# Mutations in a minibinder against a Bacillus DUF3990 domain-containing protein

The target was a DUF3990 domain-containing protein from Bacillus.

Target sequence: MIVYHGTSEHRAKKILTDKTIKHEIDRVHHLIEELKTTDGYTYVSNKFSVAAYFGNLTTIVEDKESPYYYVFEIDIDESELHPDWDETNPNINLQLDTSRSYENLTVQESFDLFHSASINRGLQLGIDVKRYMQLPSTSYTYKGDFHIRNYSIEIIRTGKEKKEFPIKEVLKKFSWNTL

Starting binder sequence: VFFRSLFGGELIEESSVRIYEFLKKKYGEENADELAKEMKEAAQRGDKEAIEEGAEVIKEAGEEDPELGEVISKAKSAEELVKKFLNLLRKAQR

Backbone model:
Amino acid sequence: MIVYHGTSEHRAKKILTDKTIKHEIDRVHHLIEELKTTDGYTYVSNKFSVAAYFGNLTTIVEDKESPYYYVFEIDIDESELHPDWDETNPNINLQLDTSRSYENLTVQESFDLFHSASINRGLQLGIDVKRYMQLPSTSYTYKGDFHIRNYSIEIIRTGKEKKEFPIKEVLKKFSWNTL
Amino acid sequence: VFFRSLFGGELIEESSVRIYEFLKKKYGEENADELAKEMKEAAQRGDKEAIEEGAEVIKEAGEEDPELGEVISKAKSAEELVKKFLNLLRKAQR
């Protein structure tokens, strides 16, 4: 199954150097302990645009002058995916519909409800991670090339709206880097 | 320009991080965390008075930053403002 992990340029350069996406990381924003993202998972989406939205978000909150964010394409067995359990926790997700149970949530239901899932192991570049894409962040400033920035912004906005941006359309302006 | 030109003047995860950074600067990290925890607990139990107090604390950030004040003022209620702030703040860590 193909899924996507969007992250900042700083984290992406560390991933490329380490040759792995680590499932245990020191997240830069230790904002509120009670709302802290559960460590031990890599969070992914089945929609490229959703991963792009979070990749840009991570960039602007922890790497805000970076001209780029990154999306990693992961090819993983569906059986290794888990629900995004943080989204099902009413102590973390204050907008959660508490009138239903999430105890037996499936991975597909996690994608349908939250547009995300999780992976509880490291992911090896060249094995689990097939390719990545570098995209202009909202901090991108390149003389005379606002079209590339604006195209990335439309991908990001589509992801914010939890809608799919077709990969064929992404490839009109951006290219994969094979691992 | 950043919020309004890119996201239609809506609160986003960056807005919530900037609000939280303001609270840390004004009250210190420990007190900002306690304020955010109190807002969360108030929202979970439906304590309208405590929710209103939390919303007023968030609005203080908008007094020092007109662009942030603009997006804060678009919240339809104190409960919406508090819940949206906290949910966007947690999502910024992912």

All structures and binding changes described here were predicted by computation, not observed in experiments.

1. What mutating Glu10 to Phe did to predicted binding, relative to the starting design, was reduce it. In the binder's N-terminal loop, Glu10 had formed a salt bridge with the target's Lys160, which a neutral ring cannot do. Losing that pairing may have mattered, but the variant could not be placed reliably on the target. The starting design remained the incumbent.

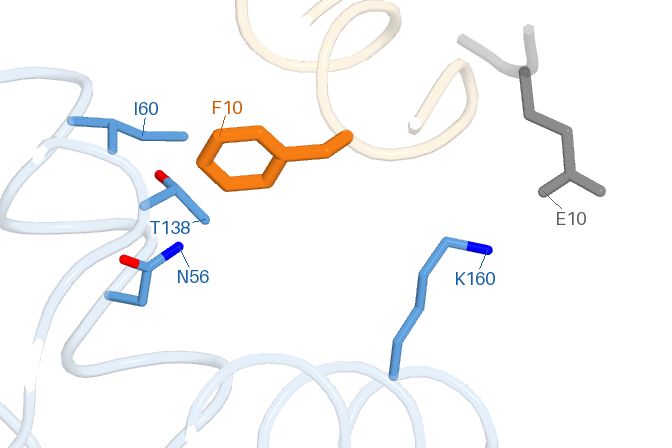
Glu10 to Phe laid onto the earlier pose, with the old side chain gray, the new one orange, and target Asn56, Ile60, Thr138 and Lys160 blue. Here and below, any dashes link polar atoms that lie close in one sampled model; the discussion ignores those that don't recur across predictions.

2. Next came Asp33 to Lys with Leu88 to Tyr. The pair helped predicted binding and became the incumbent. Neither original residue had held a steady contact. Now Lys33 in helix 2 grazed target Leu31, and Tyr88 in helix 5 grazed target Gln95. Binder Ile12 and Tyr20 gained packing against target Lys160 and Ile32, respectively, while binder Glu10 and Lys37 lost their salt bridges. The gain could not be assigned to either mutation alone.

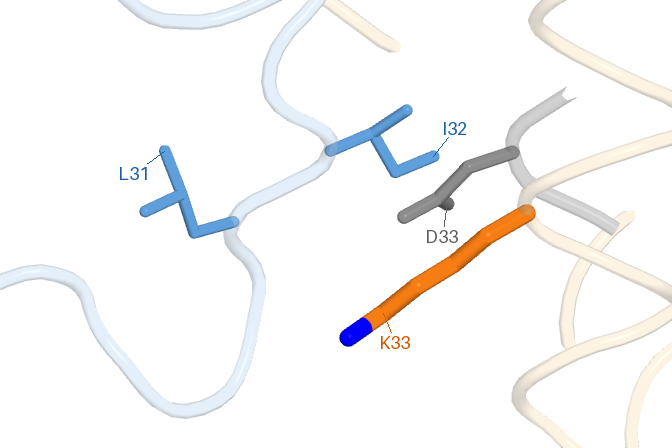
Asp33 to Lys, with target Leu31 and Ile32.

3. With Glu13 to Ile and Lys91 to Asn, modelled binding was greatly diminished, and both were dropped. Glu13 in helix 1 had hydrogen-bonded to target Tyr53 and rested against that ring and target Leu57. Lys91 in helix 5 had lain against target Phe54, close to the like charge of target Lys162. No dependable bound structure emerged. Isoleucine cannot supply the hydrogen bond, a plausible cost, though the two effects were not separated.

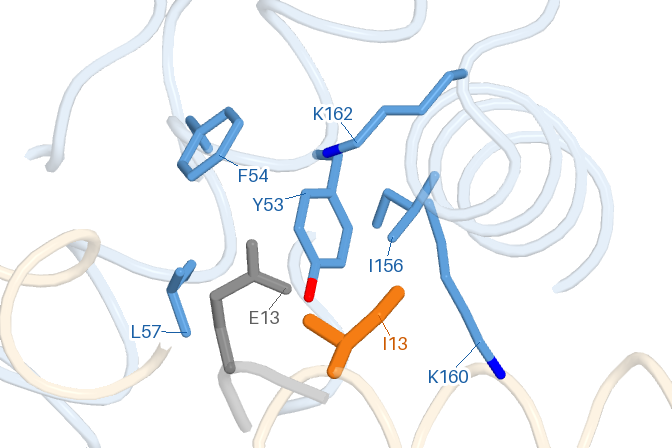
Glu13 to Ile laid onto the earlier pose, with target Tyr53, Phe54, Leu57 and Lys162.

4. The prediction for Tyr88 to Ala placed it below the incumbent, so tyrosine stayed. Its light contact with target Gln95 gave way to an equally light one between alanine and target Leu57, and the binder's neighbouring Asn87 lost its hydrogen bond to target Asn93. The tyrosine may therefore have helped position this part of helix 5 despite making little direct contact.

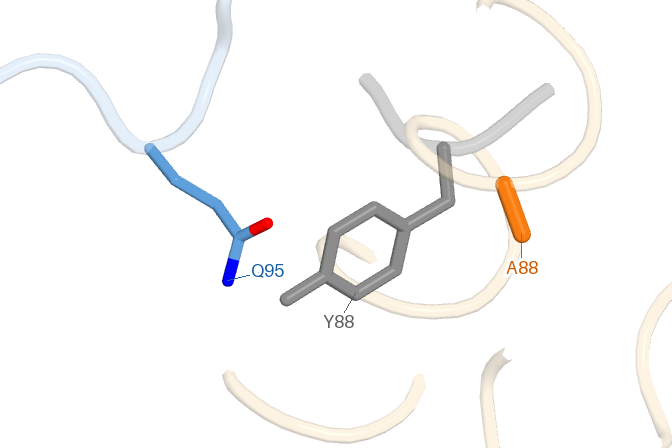
Tyr88 to Ala, with target Gln95.

5. Lys37 to Asp with Arg94 to Val rendered the binder far weaker in the prediction, and neither was kept. The C-terminal Arg94 had formed salt bridges with target Asp84 and Glu87, lain against target Thr37 and Tyr43, and made backbone hydrogen bonds to target Arg11 and Arg27. Lys37 in helix 2 had rested on target Glu34. The variant's placement was uncertain, but both mutations removed positive charge beside target acids, so either could have contributed.

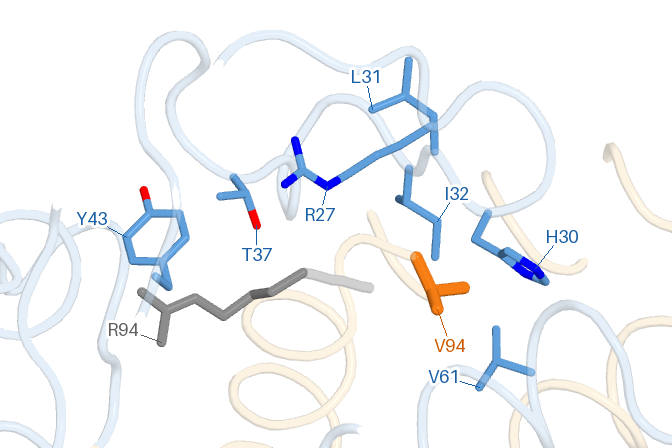
Arg94 to Val laid onto the earlier pose, with target residues including Arg27, Thr37 and Tyr43.

6. The effect of Tyr20 to Lys with Leu89 to Glu was to reduce computed binding, and the incumbent stood. Tyr20 in helix 1 had packed against target Ile32, and Leu89 in helix 5 against target Ile32 and Leu35. Both replacements turned to target Leu31, Lys20 lying against it and Glu89 hydrogen-bonding to its backbone. Charged side chains probably covered this hydrophobic loop less well, though the share of each was unknown.

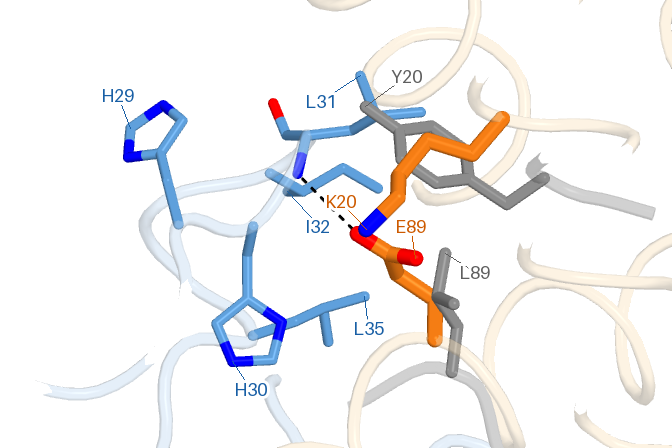
Leu89 to Glu and Tyr20 to Lys, with target His29, His30, Leu31, Ile32 and Leu35.

7. This step concerned Glu49 to Lys. It left predicted binding essentially unchanged and was not carried forward. Neither side chain at this position in helix 3 made a lasting contact with the target, which probably explains why even a charge reversal mattered so little.

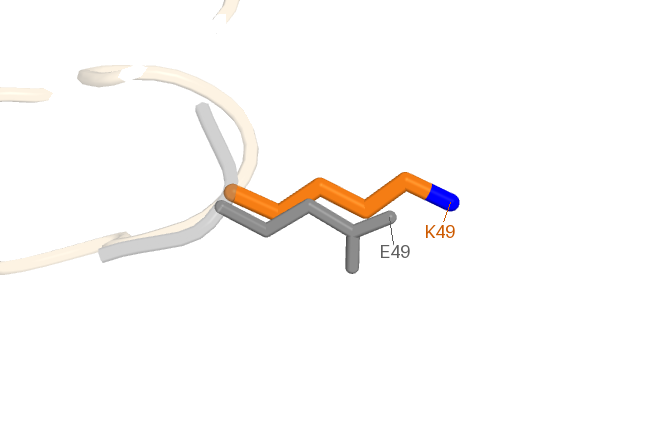
Glu49 to Lys, with no target residue near enough to draw.

8. In the mutant carrying Arg4 to Leu and Tyr88 to Phe, expected binding was sharply diminished, and the incumbent was retained. Arg4 in the N-terminal loop had lacked a steady partner, and Tyr88 had only brushed target Gln95. Phenylalanine kept the ring without its hydroxyl, while leucine removed a charge. The variant had no trustworthy bound arrangement, and the sparse earlier contacts did not explain so large a loss.

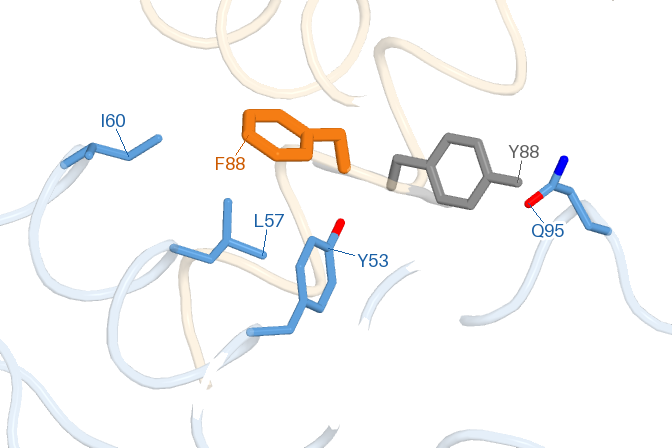
Tyr88 to Phe, with target Tyr53, Leu57, Ile60 and Gln95.

9. Modelling of Gly8 to Gln with Arg90 to Ser placed the pair far below the incumbent, and it was set aside. Arg90 in helix 5 had packed against target Leu35 and Ile92, hydrogen-bonded to the latter's backbone and formed a salt bridge with target Glu87. Gly8 in the binder's loop had merely skimmed target Lys160. The new complex could not be modelled with confidence. Serine lacks arginine's reach and charge, a likely cost, although losing glycine's flexibility could also have mattered.

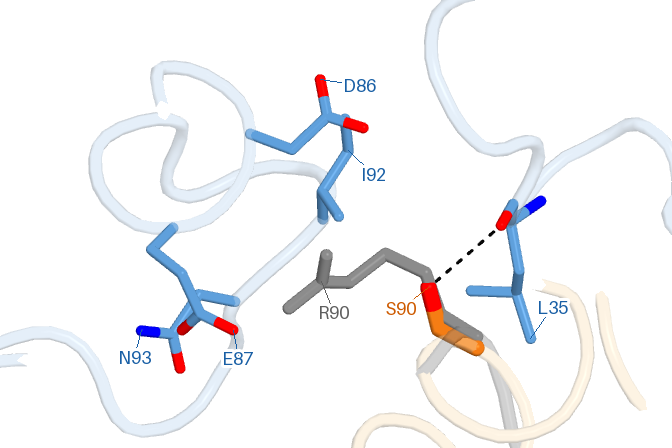
Arg90 to Ser, with target Leu35, Asp86, Glu87, Ile92 and Asn93.

10. Glu13 to Pro made the design a weaker predicted binder and was rejected. Proline preserved the packing against target Tyr53 and Leu57 but lost the hydrogen bond to Tyr53. This suggested that packing alone was not enough here. Proline may also have altered the start of helix 1, and farther away binder Asn87 lost its bond to target Asn93.

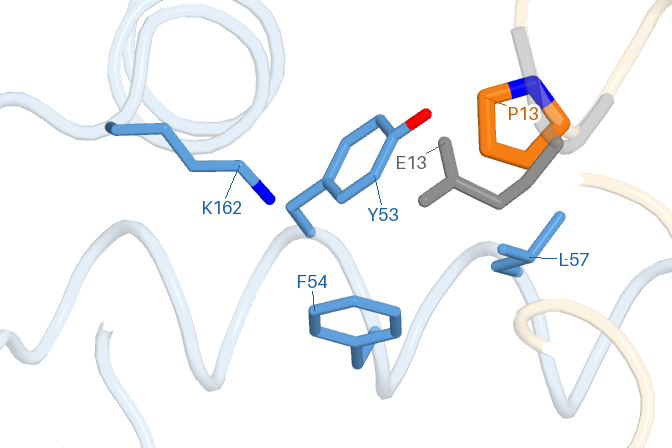
Glu13 to Pro, with target Tyr53, Phe54, Leu57 and Lys162.

11. What Glu14 to Ile did to modelled binding was lower it, leaving the incumbent in place. Glu14 in helix 1 had lain against target Leu57 and Ile60, whereas isoleucine met target Ile60 and Thr138. Contacts shifted elsewhere too, with binder Ile12 leaving target Lys160 and binder Tyr20 leaving target Ile32. The branched side chain may have changed how the binder sat, outweighing any benefit from its hydrophobicity.

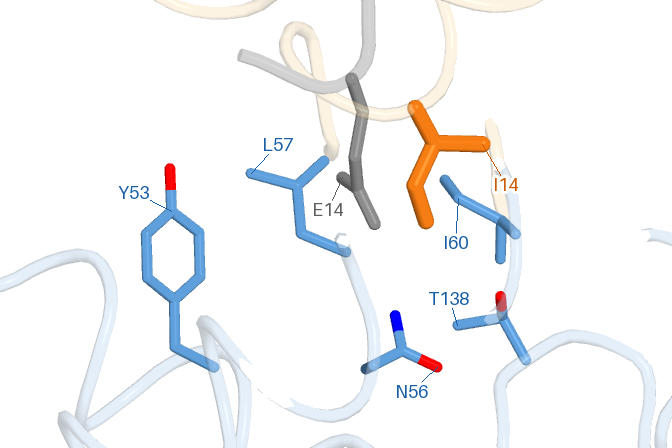
Glu14 to Ile, with target Tyr53, Asn56, Leu57, Ile60 and Thr138.

12. The next mutation was Asn87 to Ser. It hurt predicted binding and was not kept. From helix 5, asparagine had packed against and hydrogen-bonded to both Asn93 and Gln95 of the target. Serine retained only the bond to Gln95. An amide can donate and accept hydrogen bonds through separate atoms, and the shorter serine apparently could not span both partners.

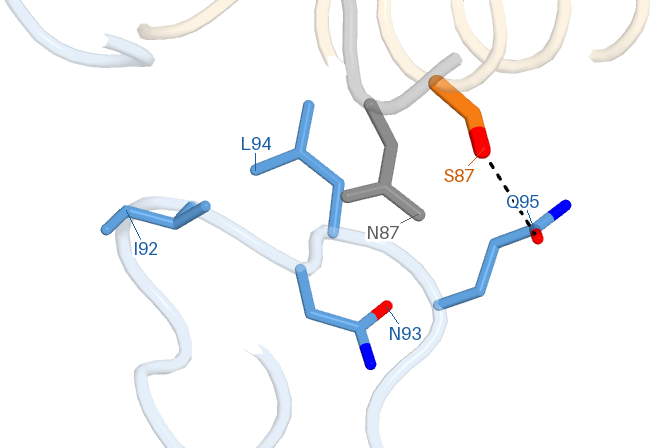
Asn87 to Ser, with target Ile92, Asn93, Leu94 and Gln95.

13. With Ile12 to Asp, computed binding was enhanced, and the mutant became the incumbent. Ile12, in the loop just before helix 1, had rested against target Lys160. Aspartate kept that contact and added a salt bridge to the same lysine. With no other contact changes, charge pairing was the likeliest source of the gain.

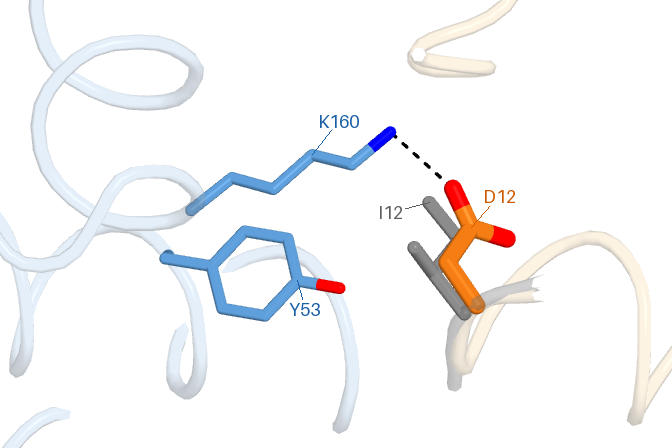
Ile12 to Asp, with target Tyr53 and Lys160.

14. The calculation for Arg90 to His put it far below the incumbent, so arginine stayed. Histidine still touched target Leu35 and Ile92, added contact with target Asp86 and hydrogen-bonded to the Leu35 backbone. However, it lost the salt bridge to target Glu87 and the bond to the Ile92 backbone. Binder Lys91 picked up that glutamate without rescuing the result. This single mutation suggested that arginine's combination of length, charge and hydrogen-bond donors was important here.

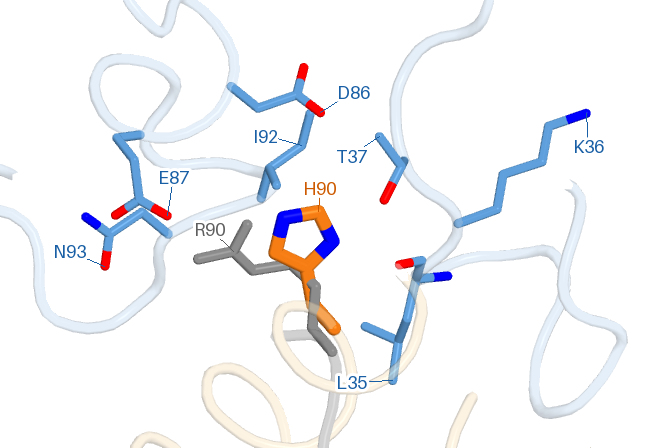
Arg90 to His, with target residues including Leu35, Asp86, Glu87 and Ile92.

15. Lys37 to Asn left the binder less potent in the model and was discarded. Both side chains lay against target Glu34, but asparagine offered no positive charge to that acid. A hydrogen bond to the backbone of target Asn91 also passed from binder Lys40 to binder Gln44. Weaker electrostatic attraction was a plausible cause, consistent with the aspartate tried in step 5.

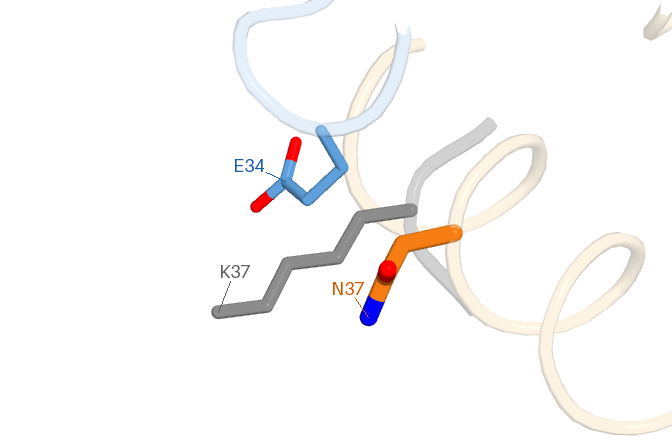
Lys37 to Asn, with target Glu34.

16. The predicted effect of Tyr20 to Val was to reduce binding, and the incumbent held. Tyrosine had packed against target Ile32 and, in this incumbent, hydrogen-bonded to the backbone of target Leu31. Valine scarcely reached Leu31. Together with the lysine in step 6, this suggested that the position benefited from a long aromatic side chain and that hydrophobicity alone was insufficient.

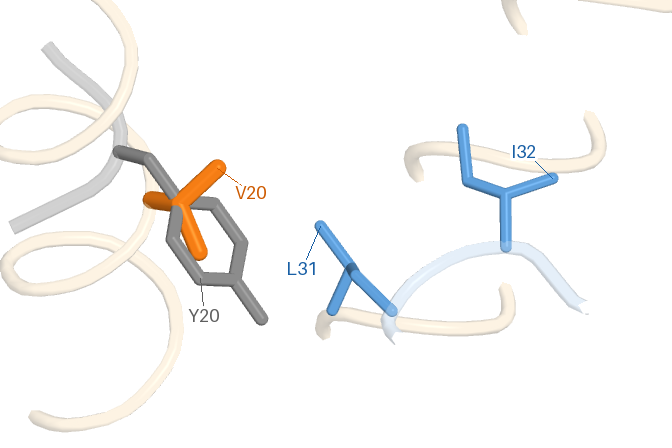
Tyr20 to Val, with target Leu31 and Ile32.

17. Then came Phe7 to Glu. It helped modelled binding and joined the incumbent. Phe7 in the N-terminal loop had only grazed target Lys160, and glutamate found no steady partner, while binder Phe3 gained packing against target Ile153. A solvent-friendly residue may have let the loop settle differently, but the contacts at position 7 did not themselves explain the gain.

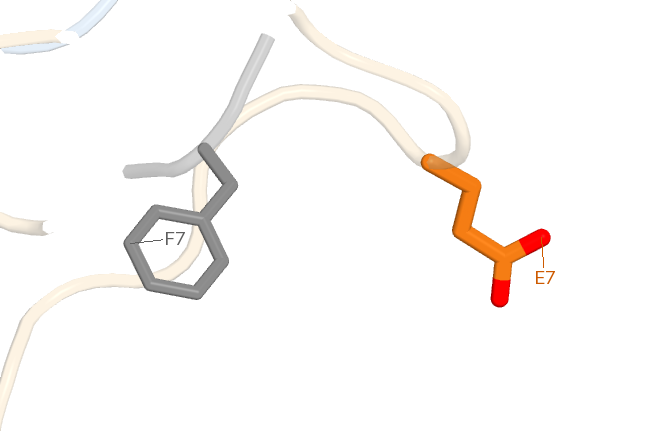
Phe7 to Glu, with the old binder laid onto the new pose and no target residue near enough to draw.

18. Modelling of Arg4 to Leu with Ala43 to Ile placed the pair above the incumbent, and both were kept. Arg4 had by now been lightly touching target Arg157, whereas Leu4 packed against target Thr138. In helix 2, Ile43 just reached target Leu94, where alanine had made no steady contact. Binder Phe2 gained packing and a backbone hydrogen bond with target Thr138, and binder Phe3 moved from target Ile153 to Ile60. Removing a positive charge near a target arginine may have helped the loop rearrange, but neither mutation was isolated. The tolerance of Leu4 here cast suspicion on Phe88 in step 8, although the backgrounds differed.

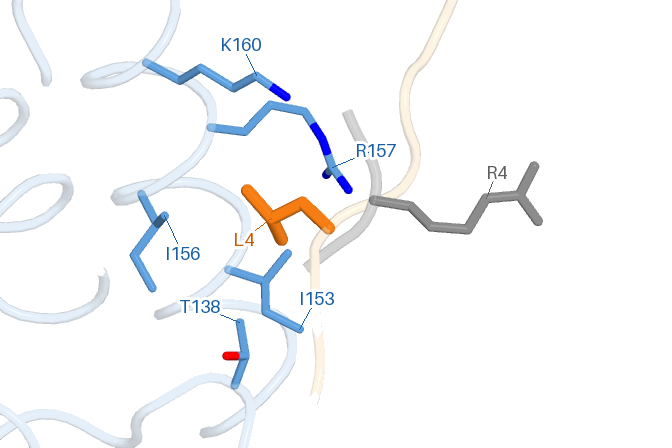
Arg4 to Leu, with target Thr138, Ile153, Ile156, Arg157 and Lys160.

The best design overall was the incumbent after step 18. It carried Arg4 to Leu, Phe7 to Glu, Ile12 to Asp, Asp33 to Lys, Ala43 to Ile and Leu88 to Tyr. Its predicted binding was far better than that of the start, and its interface was modelled with confidence.

Final binder sequence: VFFLSLEGGELDEESSVRIYEFLKKKYGEENAKELAKEMKEAIQRGDKEAIEEGAEVIKEAGEEDPELGEVISKAKSAEELVKKFLNYLRKAQR

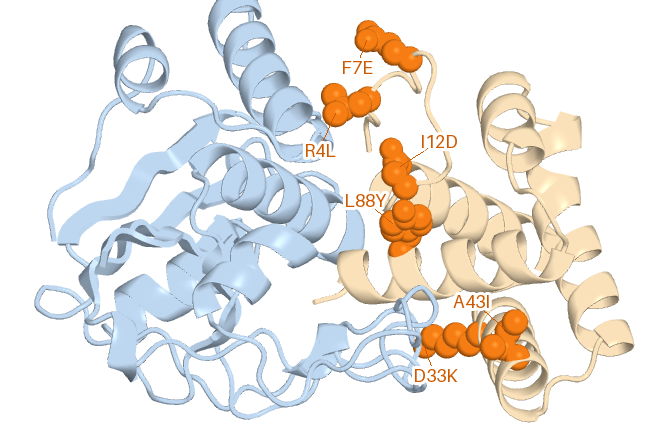
The whole final complex, with the target pale blue, the binder pale orange and the side chains that differ from the start as orange spheres.

Against this target, the predictions favored a helix 5 that paired positive charges with target acids: binder Arg90 with target Glu87, and binder Arg94 with target Asp84 and Glu87. The evidence was strongest for Arg90, since Arg94 was changed only in a pair. They also favored an amide at binder position 87 to span target Asn93 and Gln95, with tyrosine beside it at 88. The target's hydrophobic Leu31, Ile32 and Leu35 were best covered by large uncharged side chains, the binder's Tyr20 and Leu89, while target Glu34 was suited by lysine at binder position 37.

Around the start of helix 1, the predictions favored acids: binder Asp12 and Glu14, which both finished paired with target Lys160, and binder Glu13, which engaged target Tyr53 and Lys162. In the best model, the binder's hydrophobic first four residues lay over target Ile60 and Thr138, with a polar residue at binder position 7. The predictions argued against shortening binder residues 20, 87, 88 or 90, replacing the acids at 13 and 14 with nonpolar residues, removing positive charge beside the target's acids, and introducing charges together at binder positions 20 and 89.